Target, a baseplate wedge protein: MDKGISSPFVRGAQGYFKVDVGADLIKSNIAQILGTIPGERVMLPEFGCKLRNLLFEPMDTATYYLAKTYIVDAIILWEKRIYLNDVELEKDEDKGIFLVSLSWIYNETGTEESSMFLVGNMGVKINE

Starting design, a 91-residue minibinder: MTKEEKLKLIFEKMKKVKERFEKFEKEKPDNEESRKYDQKVYFLLKQLLEMLKALYKEDKDELSDYSYEVLLDMYEYAEYYLEKFIESLKQ

Predicted structure:
Amino acid sequence: MDKGISSPFVRGAQGYFKVDVGADLIKSNIAQILGTIPGERVMLPEFGCKLRNLLFEPMDTATYYLAKTYIVDAIILWEKRIYLNDVELEKDEDKGIFLVSLSWIYNETGTEESSMFLVGNMGVKINE
Amino acid sequence: MTKEEKLKLIFEKMKKVKERFEKFEKEKPDNEESRKYDQKVYFLLKQLLEMLKALYKEDKDELSDYSYEVLLDMYEYAEYYLEKFIESLKQ
Repeated sequence: MDKGISSPFVRGAQGYFKVDVGADLIKSNIAQILGTIPGERVMLPEFGCKLRNLLFEPMDTATYYLAKTYIVDAIILWEKRIYLNDVELEKDEDKGIFLVSLSWIYNETGTEESSMFLVGNMGVKINE
Repeated sequence: MTKEEKLKLIFEKMKKVKERFEKFEKEKPDNEESRKYDQKVYFLLKQLLEMLKALYKEDKDELSDYSYEVLLDMYEYAEYYLEKFIESLKQ
């Protein structure tokens, strides 16, 4: 009865919310950047972020700001489609996880976006 | 050197980078490379200033060698990317 357009947004999100699709692709790329340690890719050894190297360091002031610097460096280098507004960082010492909150503008649309990532020893998860 | 002497030294180094950055930022060429380096310098100076403030407020009389080395590294990164920013303006 319904000719396959009962939920076009559910069935693939095929272009109807281009801003959401674009933002999801950016978030996925950022997760890949944060989740890759430089040297892990054979053909592109500089790709990634050194943040995970700090997971086992005590979170003192120096480590906190070094971690934020690593995040900013990697994102600006490897995700050029955005303007990075802000980076906030917290660490759950018990779980050994960084909680990374980013505020950014998608250059193509001018849309402000925020995203959050859980960065742990096993990798990166987009929070939400 | 005392904690205050170390922090003041880094602050003066940062201030020189910041003054040069602001001078060249007024030229505002609109290309992808210069915008990238502009962002890097801006964030490094912001983080360096915030770290200096945080360390100054800490209830510790000494600044660890590690913290001082991180401050120096951040300053050197900021100066390096400032030079890259300036080079990008020449196109």

The site on the target is a helical stretch from T61 to L77, flanked by loop residues E57, D60 and K80 and by a strand from I82 to D86. The binder faces it with its second and third helices. All structures and binding effects here are computed, not observed. Each trial replaces binder residues in the baseline, the best design so far.

## Trial 1

Binder E50 rests against target Y65, M51 against target A62 and Y65, and E58 hydrogen-bonds to target T61. After E50→L, M51→H and E58→K, does predicted binding go down?

Yes, sharply. The binder can no longer be placed with confidence, so no new contacts explain the drop. Losing methionine's greasy packing may contribute, but the replacements cannot be judged separately.

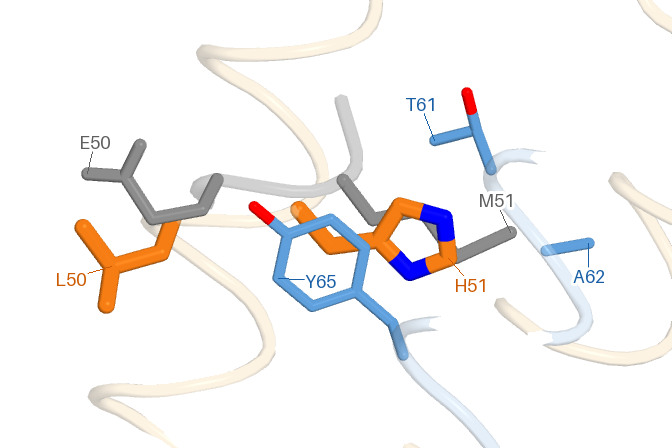
M51→H and E50→L near target T61, A62 and Y65, with old side chains gray, new ones orange and target residues blue. Each close-up shows one of several predicted models, with close polar atoms joined by dashes; the description keeps to bonds found in a majority of the models.

## Trial 2

Binder Y66 packs against target A62 and hydrogen-bonds to T63. What is the net effect of Y66→S?

Essentially none is predicted, so the baseline stays. Serine only grazes A62, while binder E50 gains a salt bridge to target K68 and M51 reaches target T61. Either the ring contributes little or these gains offset its loss.

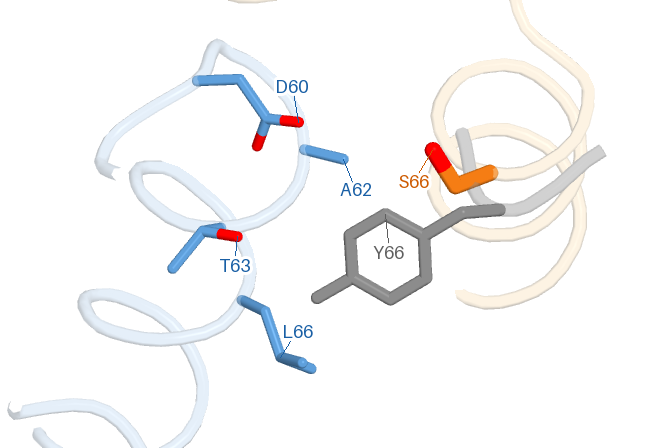
Y66→S beside target D60, A62, T63 and L66.

## Trial 3

Binder K36 sits near target K80, another positive charge. How does K36→M alter recognition of the target?

Predicted recognition improves, and this becomes the baseline. Methionine packs against target L77. The likely benefit is twofold: a repulsion disappears, and a nonpolar chain meets a nonpolar neighbour.

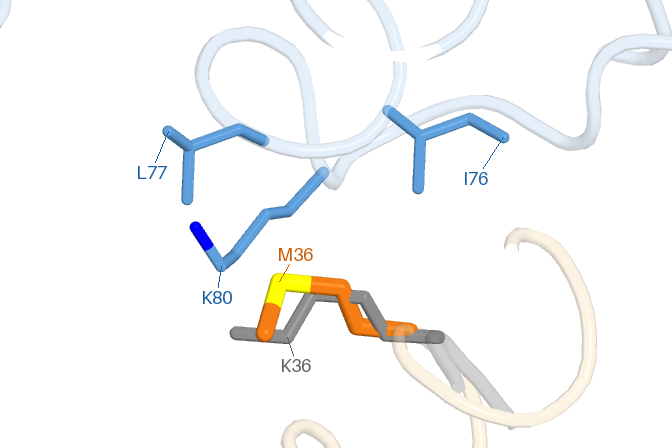
K36→M beside target I76, L77 and K80.

## Trial 4

Binder F43 lies across target V72, L84, N85 and D86, L55 touches target T61, and Y81 hydrogen-bonds to target D73. How do F43→V, L55→T and Y81→P change affinity?

They are predicted to lower it greatly. Valine keeps only V72, threonine hardly reaches T61, and proline has no stable partner. Reduced packing and a proline disturbing the third helix are both plausible causes.

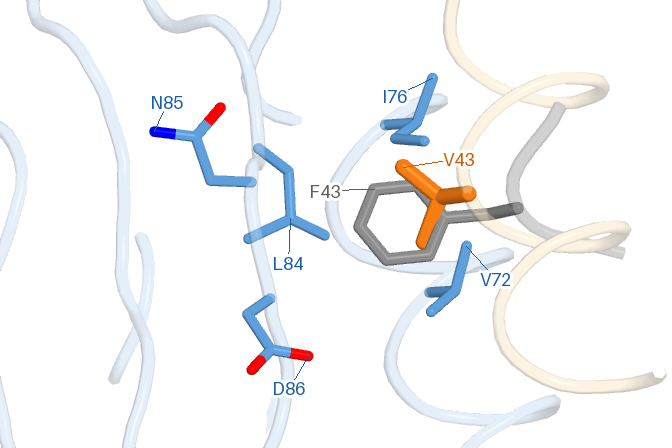
F43→V beside target V72, I76 and L84 to D86.

## Trial 5

Binder E50 touches target Y65, M51 touches target A62 and Y65, and L55 touches target T61. How do E50→D, M51→A and L55→F rate for binding?

Neutral, by prediction, and they are not kept. Aspartate and alanine both still meet Y65. Alanine gives up A62, but phenylalanine covers it along with T61, so one larger side chain may compensate for smaller neighbours.

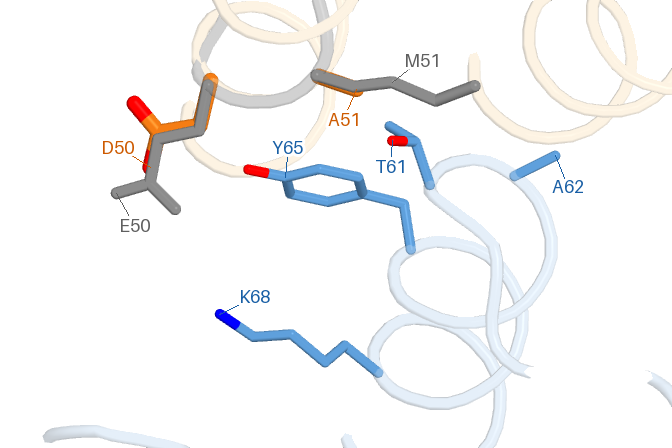
M51→A and E50→D near target T61, A62, Y65 and K68.

## Trial 6

Binder A54 grazes target T61 and Y65, and Y66 rests on target A62. After A54→D and Y66→R, does predicted binding fall?

No, it stays about level, and the baseline stands. Aspartate hydrogen-bonds to Y65. Arginine keeps A62, hydrogen-bonds to target T63 and forms a salt bridge with target D60. The cost of pulling charged groups out of water may cancel what these bonds offer.

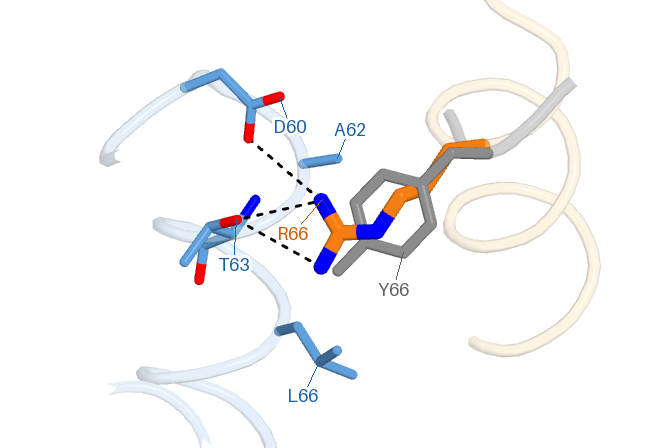
Y66→R beside target D60, A62, T63 and L66.

## Trial 7

Binder K40 forms a salt bridge and a backbone hydrogen bond with target D73 and leans on I76. Binder F43 spans target V72 and the strand, and E50 touches target Y65. What is the net effect of K40→Q, F43→Y and E50→A?

A predicted loss in binding. Glutamine keeps I76 but loses D73, while alanine still meets Y65. Tyrosine keeps the ring's contacts and adds hydrogen bonds to the backbone of target L84 and N85. Those bonds do not rescue the set, and no single culprit can be identified.

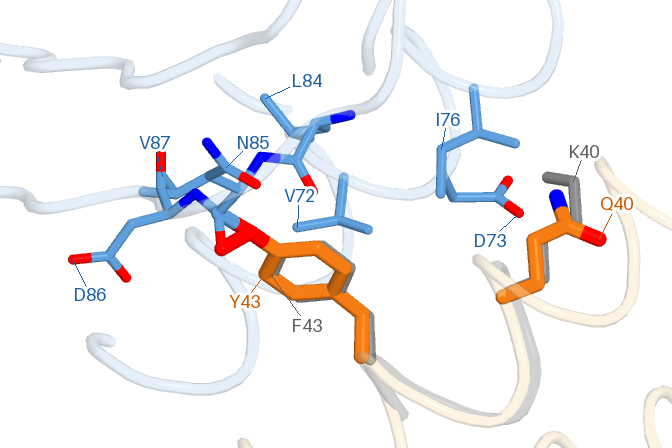
F43→Y and K40→Q near target V72, D73, I76 and L84 to V87.

## Trial 8

Binder Y66 touches target A62, and Y81 hydrogen-bonds to target D73. How do Y66→I and Y81→A alter recognition?

Predicted recognition worsens. Neither new residue holds a steady contact, and binder F43 slips off target N85 and D86, although binder Y77 picks up D73. Since serine at 66 is tolerated, losing Y81 is the likelier cause, but it is not tested alone.

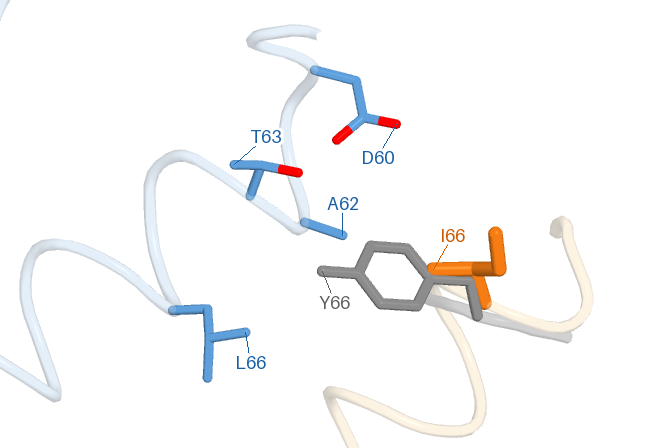
Y66→I beside target D60, A62, T63 and L66.

## Trial 9

Binder E50 lies against target Y65, and M74 just brushes target T69. How do E50→V and M74→N change affinity?

Predicted affinity falls steeply. Valine still meets Y65 and asparagine gains a hydrogen bond to T69, so the contacts do not explain it. Both residues are poorer helix formers than those they replace, and asparagine may be too polar for its surroundings.

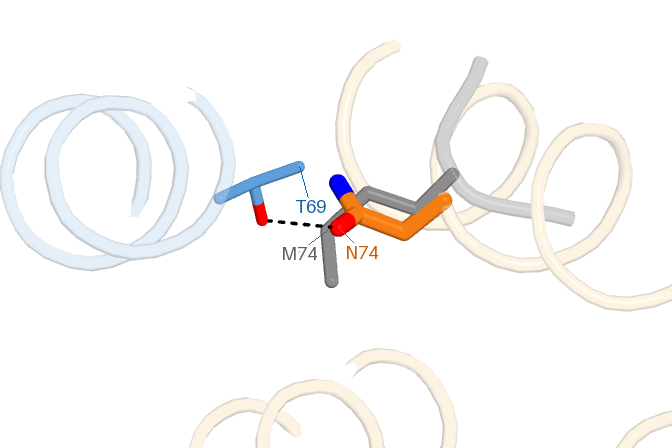
M74→N beside target T69.

## Trial 10

Binder E32 touches target K80, while K40 bonds to target D73 and packs against I76. How do E32→Q and K40→R rate?

Most likely neutral for predicted binding, so neither is kept. Glutamine stays on K80 and arginine on I76, but both position 40 and binder Y81 lose their bonds to D73. This suggests that lysine's salt bridge is dispensable.

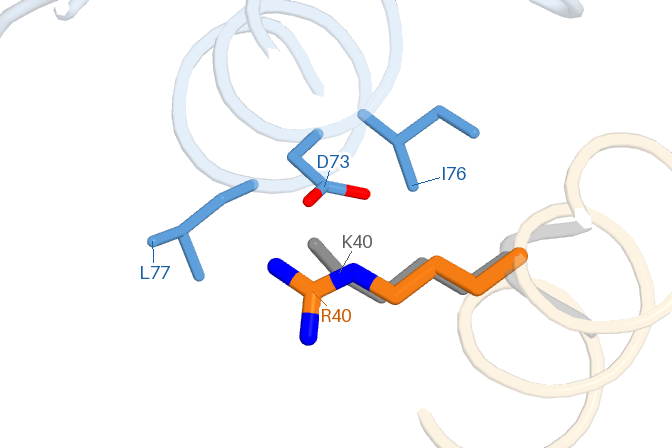
K40→R beside target D73, I76 and L77.

## Trial 11

Binder K40 engages target D73 and I76, Y66 rests on target A62, and M74 grazes target T69. After K40→L, Y66→R and M74→I, does predicted binding go down?

No, it goes up, and all three enter the baseline. Leucine keeps I76 without D73, and isoleucine packs against target Y65 and T69. Arginine keeps A62 and bonds to target D60 and T63. Binder V70 and Y77 also settle onto target L66 and T69, respectively. Closer nonpolar packing is a plausible reason, since the same arginine brings no gain alongside A54→D, but the credit cannot be divided.

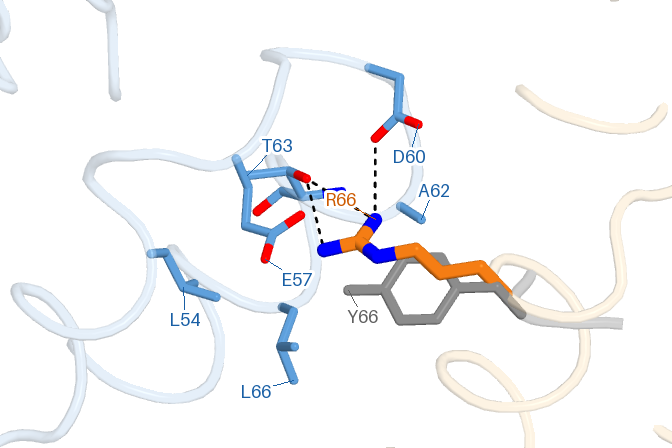
Y66→R near target E57, D60, A62, T63 and L66.

## Trial 12

Binder F43 covers target V72 and the strand, V70 touches target A62 and L66, and Y81 packs against and hydrogen-bonds to target D73. What is the net effect of F43→K, V70→F and Y81→K?

Binding is predicted to weaken. K43 lies along target V72, I76 and L84, bonding to the backbone of L84. K81 forms a salt bridge with D73, and F70 adds target T63 while binder R66 leaves A62. A charge in the nonpolar patch, or crowding by the new ring, could outweigh the gains.

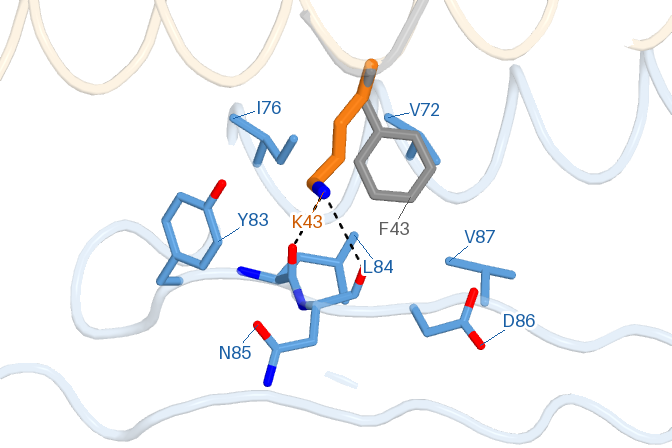
F43→K beside target V72, I76 and Y83 to V87.

## Trial 13

Binder R66 forms a salt bridge with target D60, hydrogen-bonds to T63 and touches A62. How does R66→K alter recognition?

Predicted recognition is about the same, so arginine stays. Lysine keeps those contacts and adds a salt bridge to target E57. Either positive side chain appears to suit this acidic edge, where water may blunt an extra charge pair.

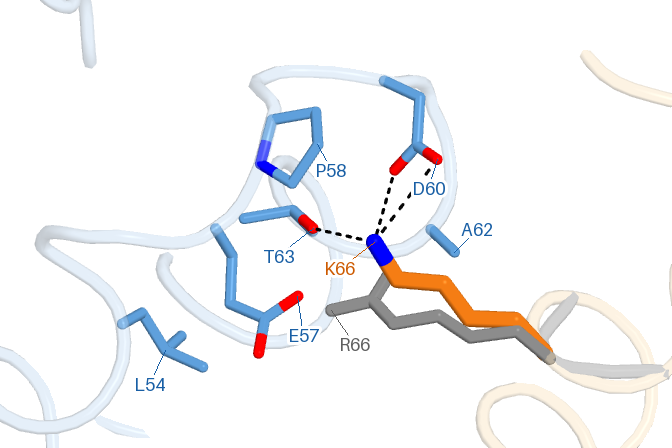
R66→K near target E57, D60, A62 and T63.

## Trial 14

Binder Y77 packs against target T69 and D73. How does Y77→K change affinity?

It probably leaves predicted affinity unchanged, and tyrosine stays. Lysine keeps T69 and forms a salt bridge with D73, but binder I74 loses target Y65. Charge pairing and packing seem to trade evenly.

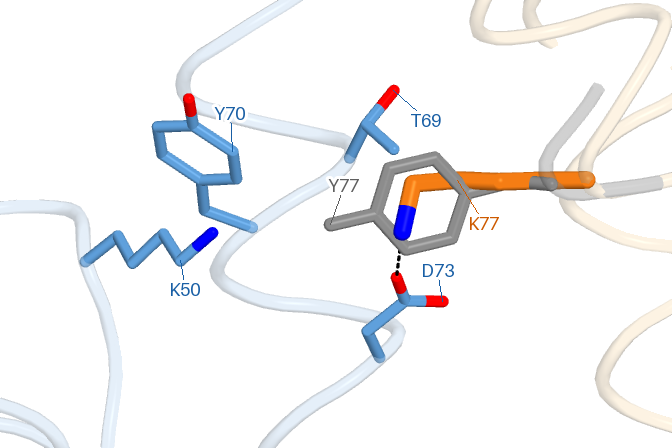
Y77→K beside target K50, T69, Y70 and D73.

## Trial 15

Binder F43 touches target V72, L84, N85 and D86, and Q47 touches target K68. How do F43→M and Q47→L rate?

Beneficial, by prediction, and both join the baseline. Methionine leaves the strand and packs against target V72 and I76. Leucine keeps K68 and adds target T69 and V72. Together they probably give the target helix a better-fitting nonpolar cover, though neither is tested alone.

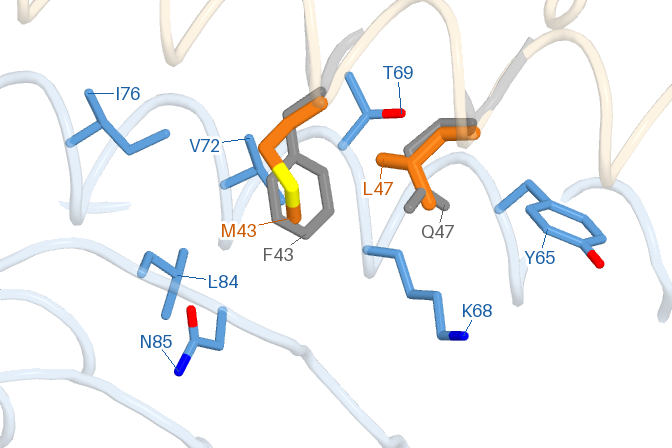
F43→M and Q47→L near target K68, T69, V72, I76 and L84.

## Trial 16

Binder Q39 packs against target I76 and Y83 and hydrogen-bonds to the backbone of L84. After Q39→M, does predicted binding drop?

No, it holds roughly level, and glutamine stays. Methionine touches the same residues without the hydrogen bond, so nonpolar contact apparently just repays that loss.

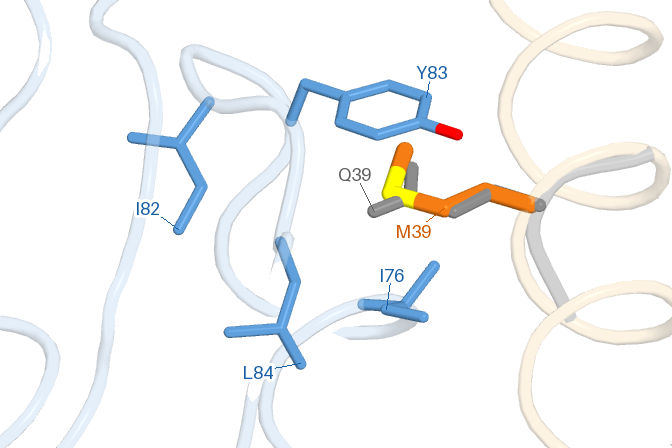
Q39→M beside target I76, I82, Y83 and L84.

## Trial 17

Binder A54 brushes target T61 and Y65, and L55 rests on T61. What is the net effect of A54→V and L55→F?

No clear change is predicted, and neither is kept. Valine packs against both residues and phenylalanine stays on T61. However, binder E58 loses its hydrogen bond to T61 and R66 leaves target A62, so the added bulk may simply displace other contacts.

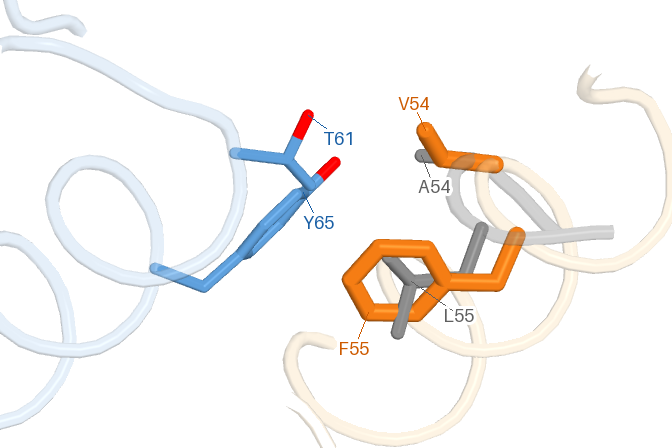
A54→V and L55→F beside target T61 and Y65.

## Trial 18

Binder S67 only skims target A62. How does S67→K alter recognition?

Predicted recognition barely moves, and serine stays. Lysine skims target D60 and A62 without forming a salt bridge, so this position is probably too peripheral to matter much.

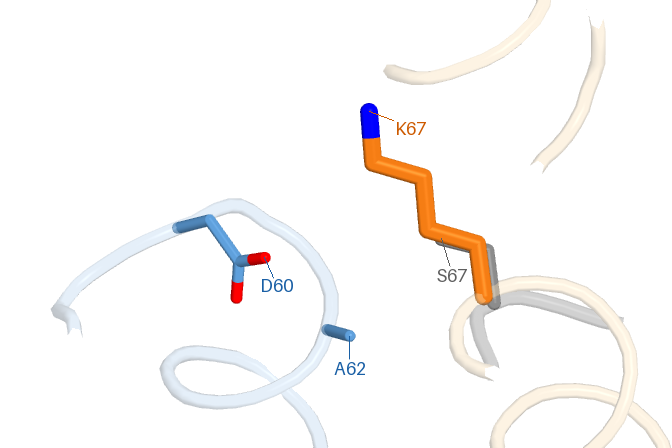
S67→K beside target D60 and A62.

## What this target wants

The best design carries K36→M, K40→L, F43→M, Q47→L, Y66→R and M74→I. It is predicted to bind far better than the start, with a confidently modelled interface.

Its sequence: MTKEEKLKLIFEKMKKVKERFEKFEKEKPDNEESRMYDQLVYMLLKLLLEMLKALYKEDKDELSDRSYEVLLDIYEYAEYYLEKFIESLKQ

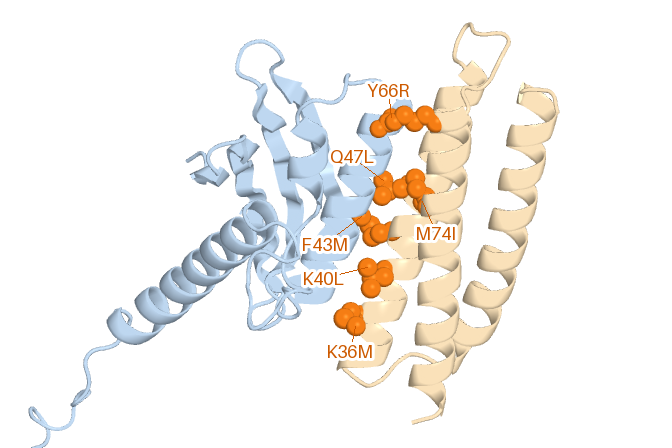
The final complex, with the target pale blue, the binder pale orange and side chains that differ from the start as orange spheres.

The predictions favor nonpolar side chains along the target helix. Binder M36, L40, M43 and L47 cover the stretch from target K68 to L77, while binder M51, V70 and I74 pack around target A62, Y65, L66 and T69. Only M36 is shown to help on its own.

Polar contacts sit around this core: binder Q39 with the backbone of target L84, K46 with target D86, E58 with target T61, R66 with target D60, and Y81 with target D73. Lysine serves equally well at binder 66 or 77, and extra salt bridges or hydrogen bonds are no guarantee of a predicted gain.

The predictions argue against a positive charge at binder 36, next to target K80. More tentatively, because these come in groups, they disfavor a small or charged residue at 43, asparagine at 74, histidine at 51, and giving up the tyrosine at 81.